Researcher: The target is an RNA-binding protein from Liquorilactobacillus, and the sequence may be only one domain of it.
Target sequence: MQSEAVYQHFRSAEAPLIAEFSDLINQAADEYRPILTRFLDPRERFIIQSLLPSDSTVKFACWGVTEHAERQRGIFYPAYFVPQKSDFELALLQIHYPLKFAQLKHSQILGTILGNGLQRSVIGDIITDEQQWQVIVDQNIAVYLLDQIERIGRTKVKFEAVSLDQVLSPKIDWERLDISVLSWRLDAILAAVFHFSRKKAKELLAADKVQLNWMPLMRPDIQLKLQDILSIRGYGRFKIIETTGISKRGRIHLQVDVLRK
Starting nanobody (VHH), residues counted sequentially along the chain: QVQLVESGGGLVQPGGSLRLSCAASGFFVRFRAISWVRQAPGEGFEWVSSILFGGRTVDGDSAKGRFTTSRDDAKNTLYLQMSNLQPEDTGVYYCATSDGGSPSLDYDSWGQGTQVTVSS

This is the structural model for those sequences.
């Protein structure tokens, strides 16, 4: 799905991303080999899917180690290639710190890594089970991080490279819901997922609090489709997974995955 | 602390050439995506080109066939080689980067800019 407004923003604001991803796709096709990307956020992965039609000779796979990882490296590849975990060139770093005497925050960890002159392009997800902390990084910068970071805020720390099999399980997962709506309209589905009025849904849209596939939207009548993801400031995020039926009265039954704030 | 300093701008006649430099400090250029962005008088910012993590370059429509972005990792410096310059290329040229590392237009660190003027 792309509305004209989203597509025009796509062309003007994201031209460098489109150029980058098109070049990578062409390289994989022309050189007939796998091409590894930097870490990609969900919007960048959505753009890539828009650039690769379902019948493309170039395939695309992503991995970020954890289920539903927000930041993932991708591989564009020809059909002969079968991506393996090692092909994504990821390292998992355990953060050792005195957990009985200190607490770490996601923002502190990220801020410390960025403060060493690195970018999110080499940094995957920062993972916690509420006590322990880990970070996923580009394998090629892991040694630099191990040697450079000895403190996060006021807390003395030690980073250690560990096996990817030792990744922590994130605490909060997506909740599966079944909903029933009269139409595919954005305002109707948004209202059904979060149990508020369609008037409230329209107010959130007008207040620039709703993104469809990580692009802001203001039109409540946009028709949603399968695999669309909506983000709503203050409420959470949901993804339309599948249609499970249509009632005799014409109501559409949908399964959605919801991540509540 | 990320810092960027552009140089190499000046006055050139149509059809001429210039090479701009962007000296970086506080980070290694090989580890960051860095972009050239320009602003013509009275207009908004226009993305010119980027060099990405790993060294791949990506060019905007205005740069294709005329401008080449490169870097020298040993000098920690980014370059923009401009050829066949025309009056519409007049503007202030910036190098810019962001903590995100994508070649988006949402940059959080900018140089002071260097003026390029193409006039007969």
């Amino acid at each position: 799905m792309q509305s004209e407004a989203v597509y025009q923003h796509f062309r003007s604001a994201e031209a460098p991303l489109i150029a980058e991803f098109s070049d990578l796709i062409n390289q994989a096709a022309d050189e007939y080999r796998p091409i590894l990307t930097r870490f990609l956020d969900p919007r960048e992965r959505f753009i890539i899917q828009s650039l690769l039609p379902s019948d493309s000779t170039v395939k695309f796979a992503c991995w970020g180690v954890t289920e539903h990882a927000e930041r993932q490296r991708g591989i564009f590849y020809p059909a002969y290639f079968v991506p393996q975990k090692s092909d994504f060139e990821l390292a998992l770093l355990q953060i050792h710190y005195p957990l009985k005497f200190a607490q770490l925050k996601h923002s502190q960890i990220l801020g410390t890594i960025l403060g060493n002159g690195l970018q999110r392009s080499v940094i995957g997800d920062i993972i916690t089970d509420e006590q322990q902390w880990q970070v996923i990084v580009d394998q090629n910068i892991a040694v630099y991080l191990l040697d450079q970071i000895e403190r996060i805020g006021r807390t003395k720390v030690k980073f250690e490279a560990v096996s990817l099999d030792q990744v922590l399980s994130p605490k909060i997962d997506w909740e599966r819901l079944d909903i029933s709506v009269l139409s595919w309209r954005l305002d109707a589905i948004l209202a059904a997922v979060f149990h508020f009025s369609r008037k409230k849904a329209k107010e959130l849209l007008a207040a620039d609090k709703v993104q469809l596939n990580w692009m802001p939207l203001m039109r409540p009548d946009i028709q949603l489709k399968l695999q669309d993801i909506l983000s709503i400031r203050g409420y959470g995020r949901f993804k339309i997974i599948e249609t499970t039926g249509i009632s005799k009265r014409g109501r559409i039954h949908l399964q959605v995955d919801v991540l509540r704030k | 602390q990320v810092q960027l300093v552009e140089s190499g701008g000046g006055l050139v006649q149509p059809g001429g050439s210039l090479r701009l430099s962007c000296a970086a400090s506080g980070f290694f250029v090989r580890f960051r995506a860095i972009s050239w962005v320009r602003q013509a008088p009275g207009e908004g910012f226009e993305w010119v080109s980027s060099i990405l993590f790993g060294g791949r370059t990506v060019d905007g429509d205005s740069a294709k066939g005329r401008f080449t972005t490169s870097r020298d990792d040993a000098k920690n410096t980014l370059y923009l080689q401009m050829s066949n310059l025309q009056p519409e290329d007049t503007g202030v040229y910036y190098c810019a980067t962001s903590d995100g590392g994508s070649p988006s237009l949402d940059y959080d660190s900018w140089g002071q800019g260097t003026q390029v003027t193409v006039s007969s």
The structures here are computed models, and every gain or loss in binding is a model's prediction, not a laboratory observation.
Round 1 uses the starting nanobody as the template, the best design so far. True or false: Val58→Ile, in CDR2, strengthens predicted binding to the target.

Modeller: False; predicted binding is essentially unchanged, so the template keeps Val58. In the template, Val58 rests against the target's Ala19 and Glu20. Ile58 keeps Glu20 but trades Ala19 for the target's Pro16. Elsewhere, the binder's Gly100 loses a backbone hydrogen bond with the target's Ser121, and Pro103 loses its contact with Glu20. Both side chains are greasy and branched, which probably explains why the swap is tolerated.

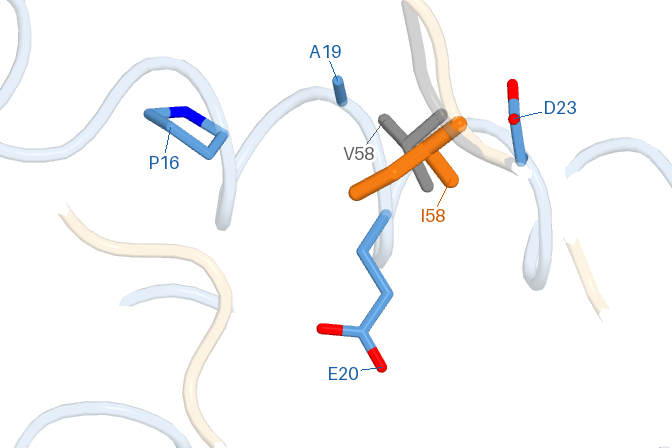
Val58→Ile in close-up, with the old side chain gray, the new one orange, and the target's Pro16, Ala19, Glu20 and Asp23 in blue. These views use one predicted model apiece and draw its polar contacts as dashes; the discussion ignores those that don't recur across predictions.

Researcher: Round 2 moves to CDR3. Would you keep the Gly101→His variant or drop it?

Modeller: Drop it; predicted binding suffers badly. Gly101 has only slight contact with the target's Arg38, Gln119 and Ser121. With His101, the model can't settle on a reliable placement of the nanobody, so there are no new contacts worth reading. A likely reason is size: histidine puts a bulky ring where glycine has no side chain at all. The template is still the starting design.

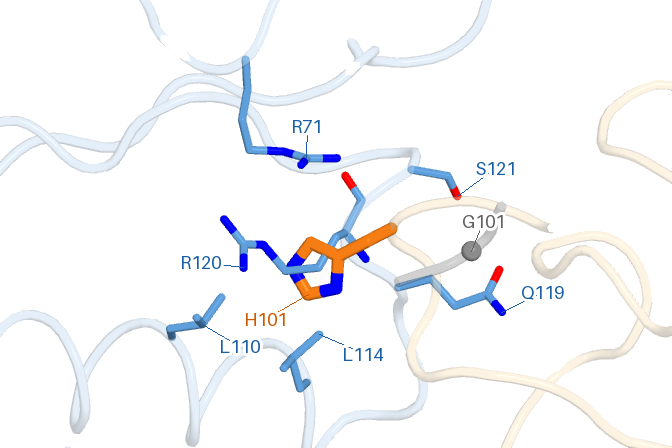
Gly101→His, with the variant laid onto the earlier design's pose, beside the target's Arg71, Leu110, Leu114, Gln119, Arg120 and Ser121.

Researcher: Round 3 is Pro103→Ser, also in CDR3. Is it correct to say that this variant outperforms the template in predicted binding?

Modeller: Incorrect; it is predicted to bind less well. Pro103 sits against the target's Pro16, Leu17 and Glu20. Ser103 still touches Pro16 and gains a hydrogen bond to Glu20, but gives up Leu17. The backbone bond between the binder's Gly100 and the target's Ser121 goes too, though round 1 lost the same bond at no predicted cost. My inference is that a small polar side chain replaces too little of proline's nonpolar surface. Pro103 stays.

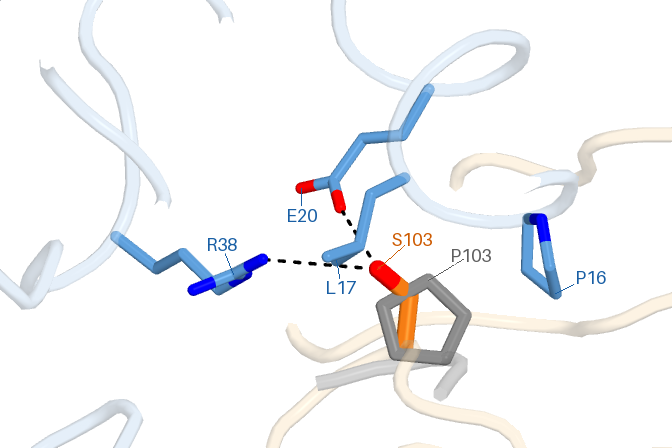
Pro103→Ser in close-up, with the target's Pro16, Leu17, Glu20 and Arg38.

Researcher: Round 4 goes to CDR1. True or false: Ala33→Val strengthens predicted binding.

Modeller: False; predicted binding gets weaker. Residue 33 hydrogen-bonds to the target's Gln119 through its own backbone, and Val33 still does. The losses are at its neighbours: the binder's Arg32 no longer bonds to the backbone of the target's Leu118, and Gly100 again loses its bond with Ser121. Valine is larger than alanine, so crowding may have shifted the loop, but that is an inference. The template keeps Ala33.

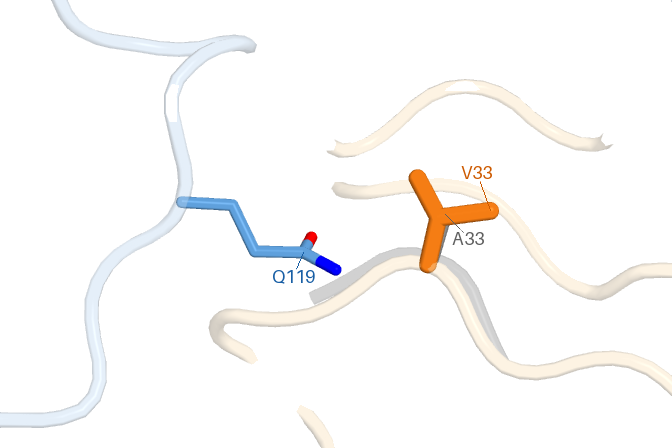
Ala33→Val in close-up, with the target's Gln119.

Researcher: Round 5 returns to position 103 with a different residue. Would you keep the Pro103→Thr variant or drop it?

Modeller: Drop it; binding is predicted to suffer. Thr103 hydrogen-bonds to the backbone of the target's Pro16 and Leu17 and still touches Pro16's side chain, but proline's contacts with the side chains of Leu17 and Glu20 are gone. The Arg32 bond to Leu118 and the Gly100 bond to Ser121 disappear as well. As with serine, new hydrogen bonds don't make up for the change, which suggests that this spot rewards a nonpolar surface. Pro103 stays again.

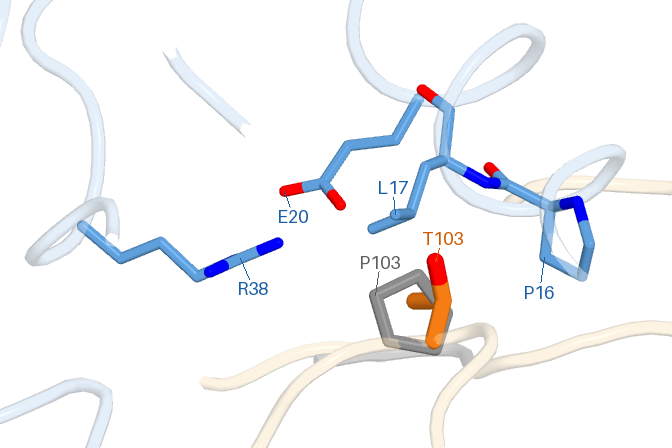
Pro103→Thr in close-up, with the target's Pro16, Leu17, Glu20 and Arg38.

Researcher: Round 6 is Phe53→Leu in CDR2. Is it correct to say that it outperforms the template in predicted binding?

Modeller: Incorrect; it is predicted to underperform. Phe53 lies against the target's Val122. Leu53 makes only glancing contact with Gln119, Ser121 and Val122, and the binder's Arg32 loses its bond to the backbone of Leu118. Leucine is still greasy, but it is smaller and has no aromatic ring, so it probably covers less of the target here. The template keeps Phe53.

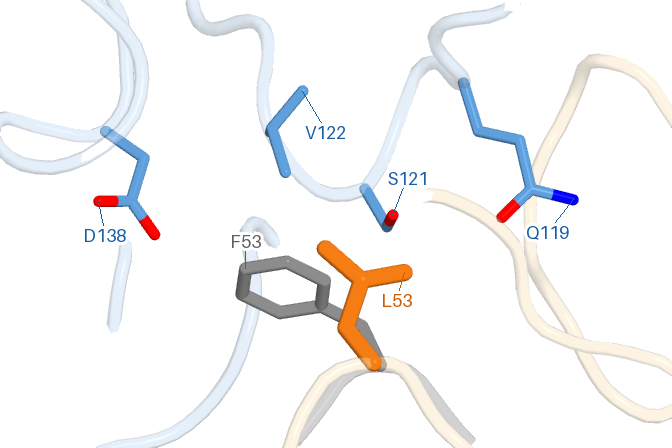
Phe53→Leu in close-up, with the target's Gln119, Ser121, Val122 and Asp138.

Researcher: Round 7 is Gly100→Ser in CDR3. True or false: it strengthens predicted binding.

Modeller: True; predicted binding improves, and Ser100 is carried forward into the template. The listed contacts don't say why. Gly100 shares a backbone-to-backbone hydrogen bond with the target's Ser121, and Ser100 makes the same one. Serine may hold the loop more firmly than glycine, which is the most flexible residue, but nothing in the contacts confirms it.

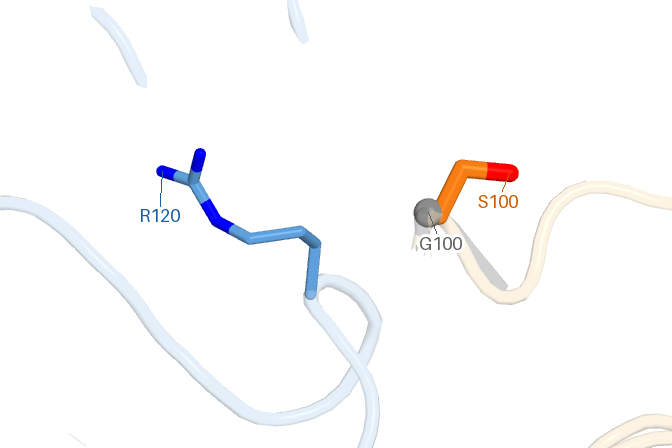
Gly100→Ser in close-up, with the target's Arg120.

Researcher: Round 8 tests the same position on the updated template. Would you keep the Ser100→Leu variant or drop it?

Modeller: Either way; predicted binding doesn't shift, so the template stays with Ser100. Leu100 keeps the backbone bond to the target's Ser121 and adds no notable contact. Swapping a small polar side chain for a larger greasy one changes little, which suggests that the side chain here isn't gripping the target strongly in either form.

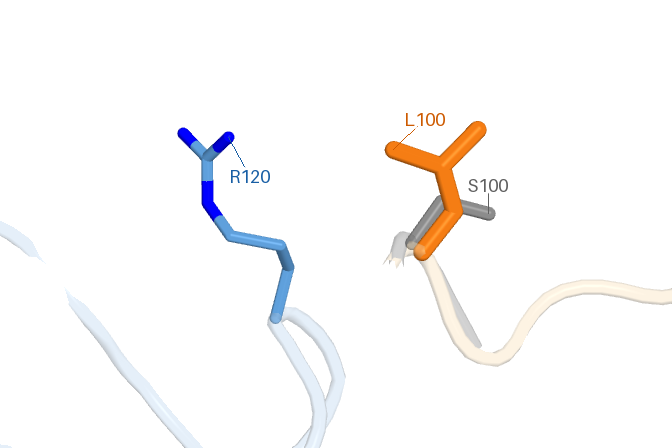
Ser100→Leu in close-up, with the target's Arg120.

Researcher: Round 9 is Leu52→Trp in CDR2. Is it correct to say that it outperforms the template in predicted binding?

Modeller: Incorrect; it is predicted to do far worse. Leu52 lies against the target's Glu20. With Trp52, the model finds no placement it can trust, so the new side chain's contacts can't be interpreted. Tryptophan is much larger than leucine, and the likeliest reading is that the space around position 52 can't take it. Leu52 stays.

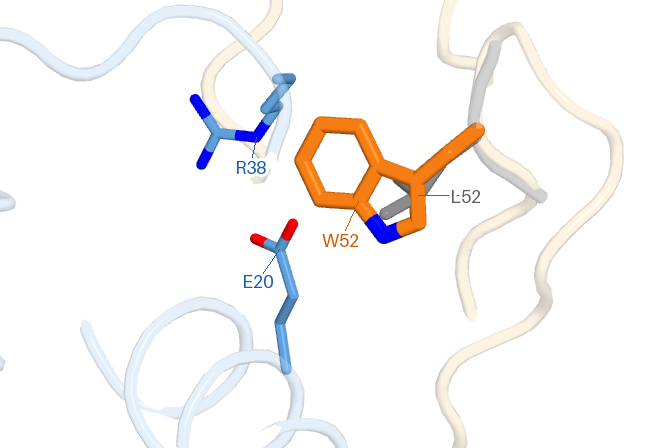
Leu52→Trp in close-up, with the target's Glu20 and Arg38.

Researcher: Round 10 is Leu105→Met, near the end of CDR3. True or false: it strengthens predicted binding.

Modeller: True; predicted binding improves, and Met105 joins Ser100 in the template. Leu105 only brushes the target's Ala13. Met105 settles against Ala13 and also forms a backbone-to-backbone hydrogen bond with it. Methionine is nonpolar like leucine but longer and more flexible, which may help it fit against this small residue.

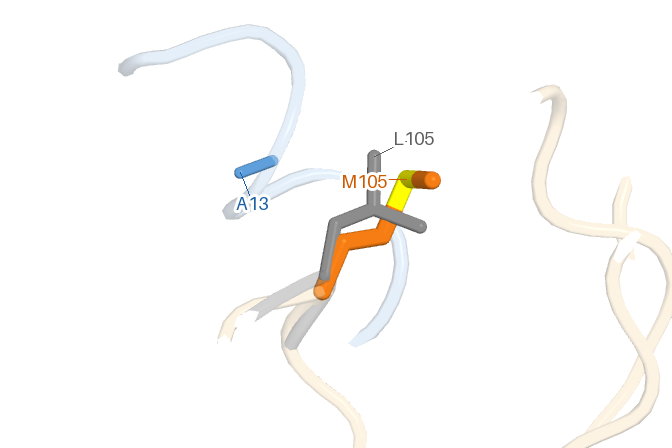
Leu105→Met in close-up, with the target's Ala13.

Researcher: Round 11 is Phe27→Arg in CDR1. Would you keep it or drop it?

Modeller: Keep it; predicted binding improves, and Arg27 is carried forward with Ser100 and Met105. Phe27 touches the target's Gly117. Arg27 instead hydrogen-bonds to the target's Asn116 and Gln148, two polar residues that a phenylalanine side chain can't bond in that way.
Contacts also shift elsewhere. The binder's Phe28 reaches Leu118, Phe53 reaches Arg38, and Arg56 forms a salt bridge with Asp23. Against that, Phe31 loses Leu118 and Ser100 loses its backbone bond with Ser121. The new polar contacts are a reasonable explanation, but the gain can't be pinned on them alone.

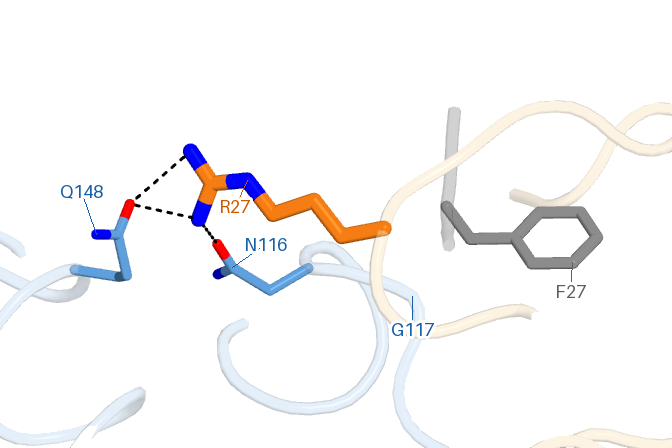
Phe27→Arg in close-up, with the target's Asn116, Gly117 and Gln148.

Researcher: Round 12 goes back to position 33, now with a smaller residue. Is it correct to say that Ala33→Gly outperforms the template in predicted binding?

Modeller: Incorrect; its predicted performance is on par, and the template keeps Ala33. Gly33 preserves the backbone hydrogen bond to the target's Gln119. Around it, Phe28 gains Asn116, Phe31 gains Tyr144, and Arg32 bonds to the backbone of Leu118. In exchange, Arg56 loses its packing against Gln27, Val58 loses Asp23, and Pro103 loses Glu20. These gains and losses may roughly cancel. Alongside the valine result, this suggests that position 33 accepts small residues.

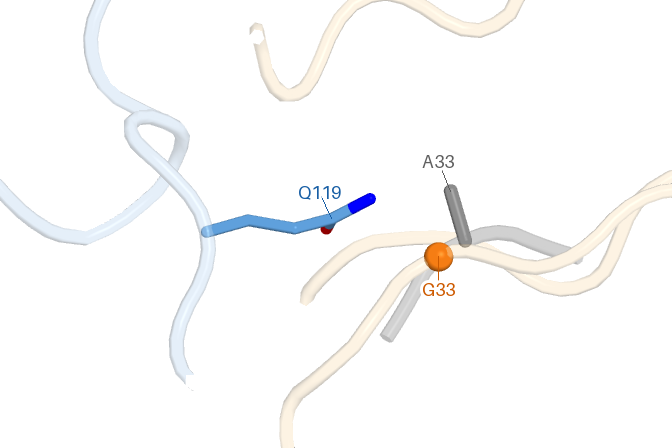
Ala33→Gly in close-up, with the target's Gln119.

Researcher: Round 13 is Ser104→Thr in CDR3. True or false: it strengthens predicted binding.

Modeller: False; predicted binding gets weaker, even though the new side chain touches more. Ser104 has slight contact with the target's Ala13, Glu14, Pro16 and Leu17, while Thr104 sits firmly against Glu14 and Leu17. Phe28 also gains Asn116, Phe31 gains Tyr144, and Ser102 bonds to Glu44. The losses are Trp47's contact with Ala19 and Val58's with Asp23. The contacts don't clearly explain the drop; threonine's extra bulk may disturb the neighbouring fit. Ser104 stays.

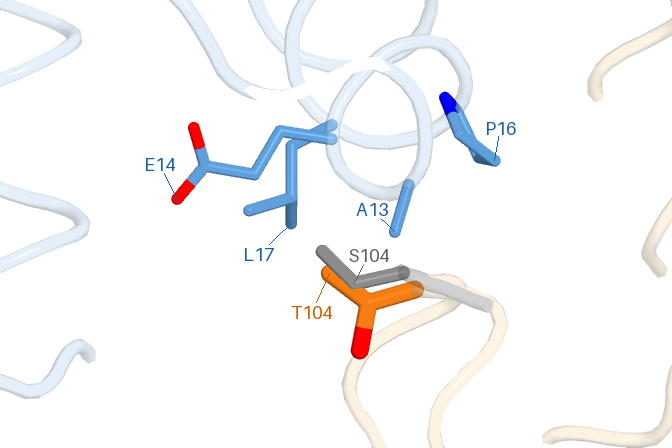
Ser104→Thr in close-up, with the target's Ala13, Glu14, Pro16 and Leu17.

Researcher: Round 14 is Ser102→Glu, also in CDR3. Would you keep it or drop it?

Modeller: Drop it; predicted binding falls sharply. Ser102 lightly touches the target's Leu17, Arg38 and Glu44. Glu102 lies against Leu17, but its negative charge is close to that of Glu44, and the two should repel. Arg27 and Phe28 pick up contacts with Asn116, and Phe28 with Gln148. However, Arg56 loses its salt bridge with Asp23, Phe53 loses Arg38, and Trp47 loses Ala15. Charge repulsion is the simplest inference. The template keeps Ser102.

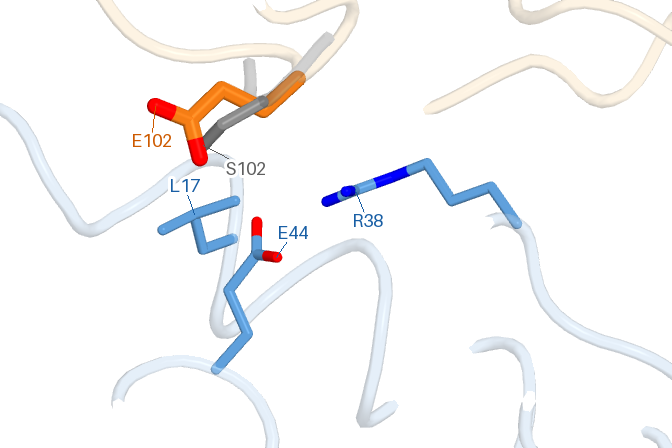
Ser102→Glu in close-up, with the target's Leu17, Arg38 and Glu44.

Researcher: Which design stands at the end?

Modeller: The template from round 11, which carries Phe27→Arg/Gly100→Ser/Leu105→Met. It is predicted to bind far better than the starting nanobody, and the model is confident of its interface.
Final design: QVQLVESGGGLVQPGGSLRLSCAASGRFVRFRAISWVRQAPGEGFEWVSSILFGGRTVDGDSAKGRFTTSRDDAKNTLYLQMSNLQPEDTGVYYCATSDSGSPSMDYDSWGQGTQVTVSS

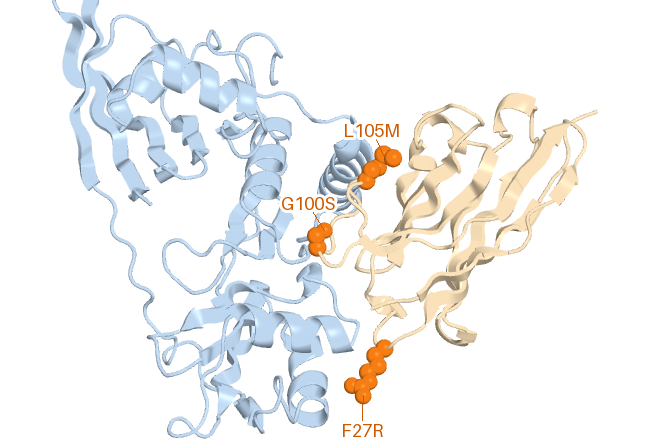
The whole final complex, target pale blue and binder pale orange, with orange spheres marking the side chains that differ from the start: Arg27, Ser100 and Met105.

Researcher: So what does this target want from a binder?

Modeller: The predictions favor a mostly nonpolar surface against the target helix that holds Ala13, Pro16, Leu17 and Glu20. Pro103 is the clearest case, since serine and threonine both do worse there. Met105 is favored over leucine beside Ala13. Val58 can become isoleucine at no predicted cost, while Leu52 shouldn't become tryptophan. Trp47 also lines this area, but it is never varied.
Around the target's loop from Asn116 to Ser121, they favor polar reach and a close fit. Arginine beats phenylalanine at position 27, where Asn116 and Gln148 offer hydrogen bonds. Position 33 should stay small: alanine and glycine are level, and valine is worse. Next to this loop, at Val122, position 53 favors phenylalanine over leucine. Arg32, Thr97, Ser98 and Asp99 all contact the loop or its neighbours in the final model, but with no substitutions there, their importance is untested.
Charge matters too. Arg56 pairs with the target's Asp23 and Asp106 with its Arg11, so both look worth keeping, though neither is tested directly. A negative charge at position 102, near Glu44, is best avoided.
Finally, be wary of bulk in CDR3: histidine at 101 is predicted to be very damaging, and even threonine at 104 costs something. Position 100 is more forgiving, with serine favored over glycine and leucine level with serine, for reasons the contacts don't show.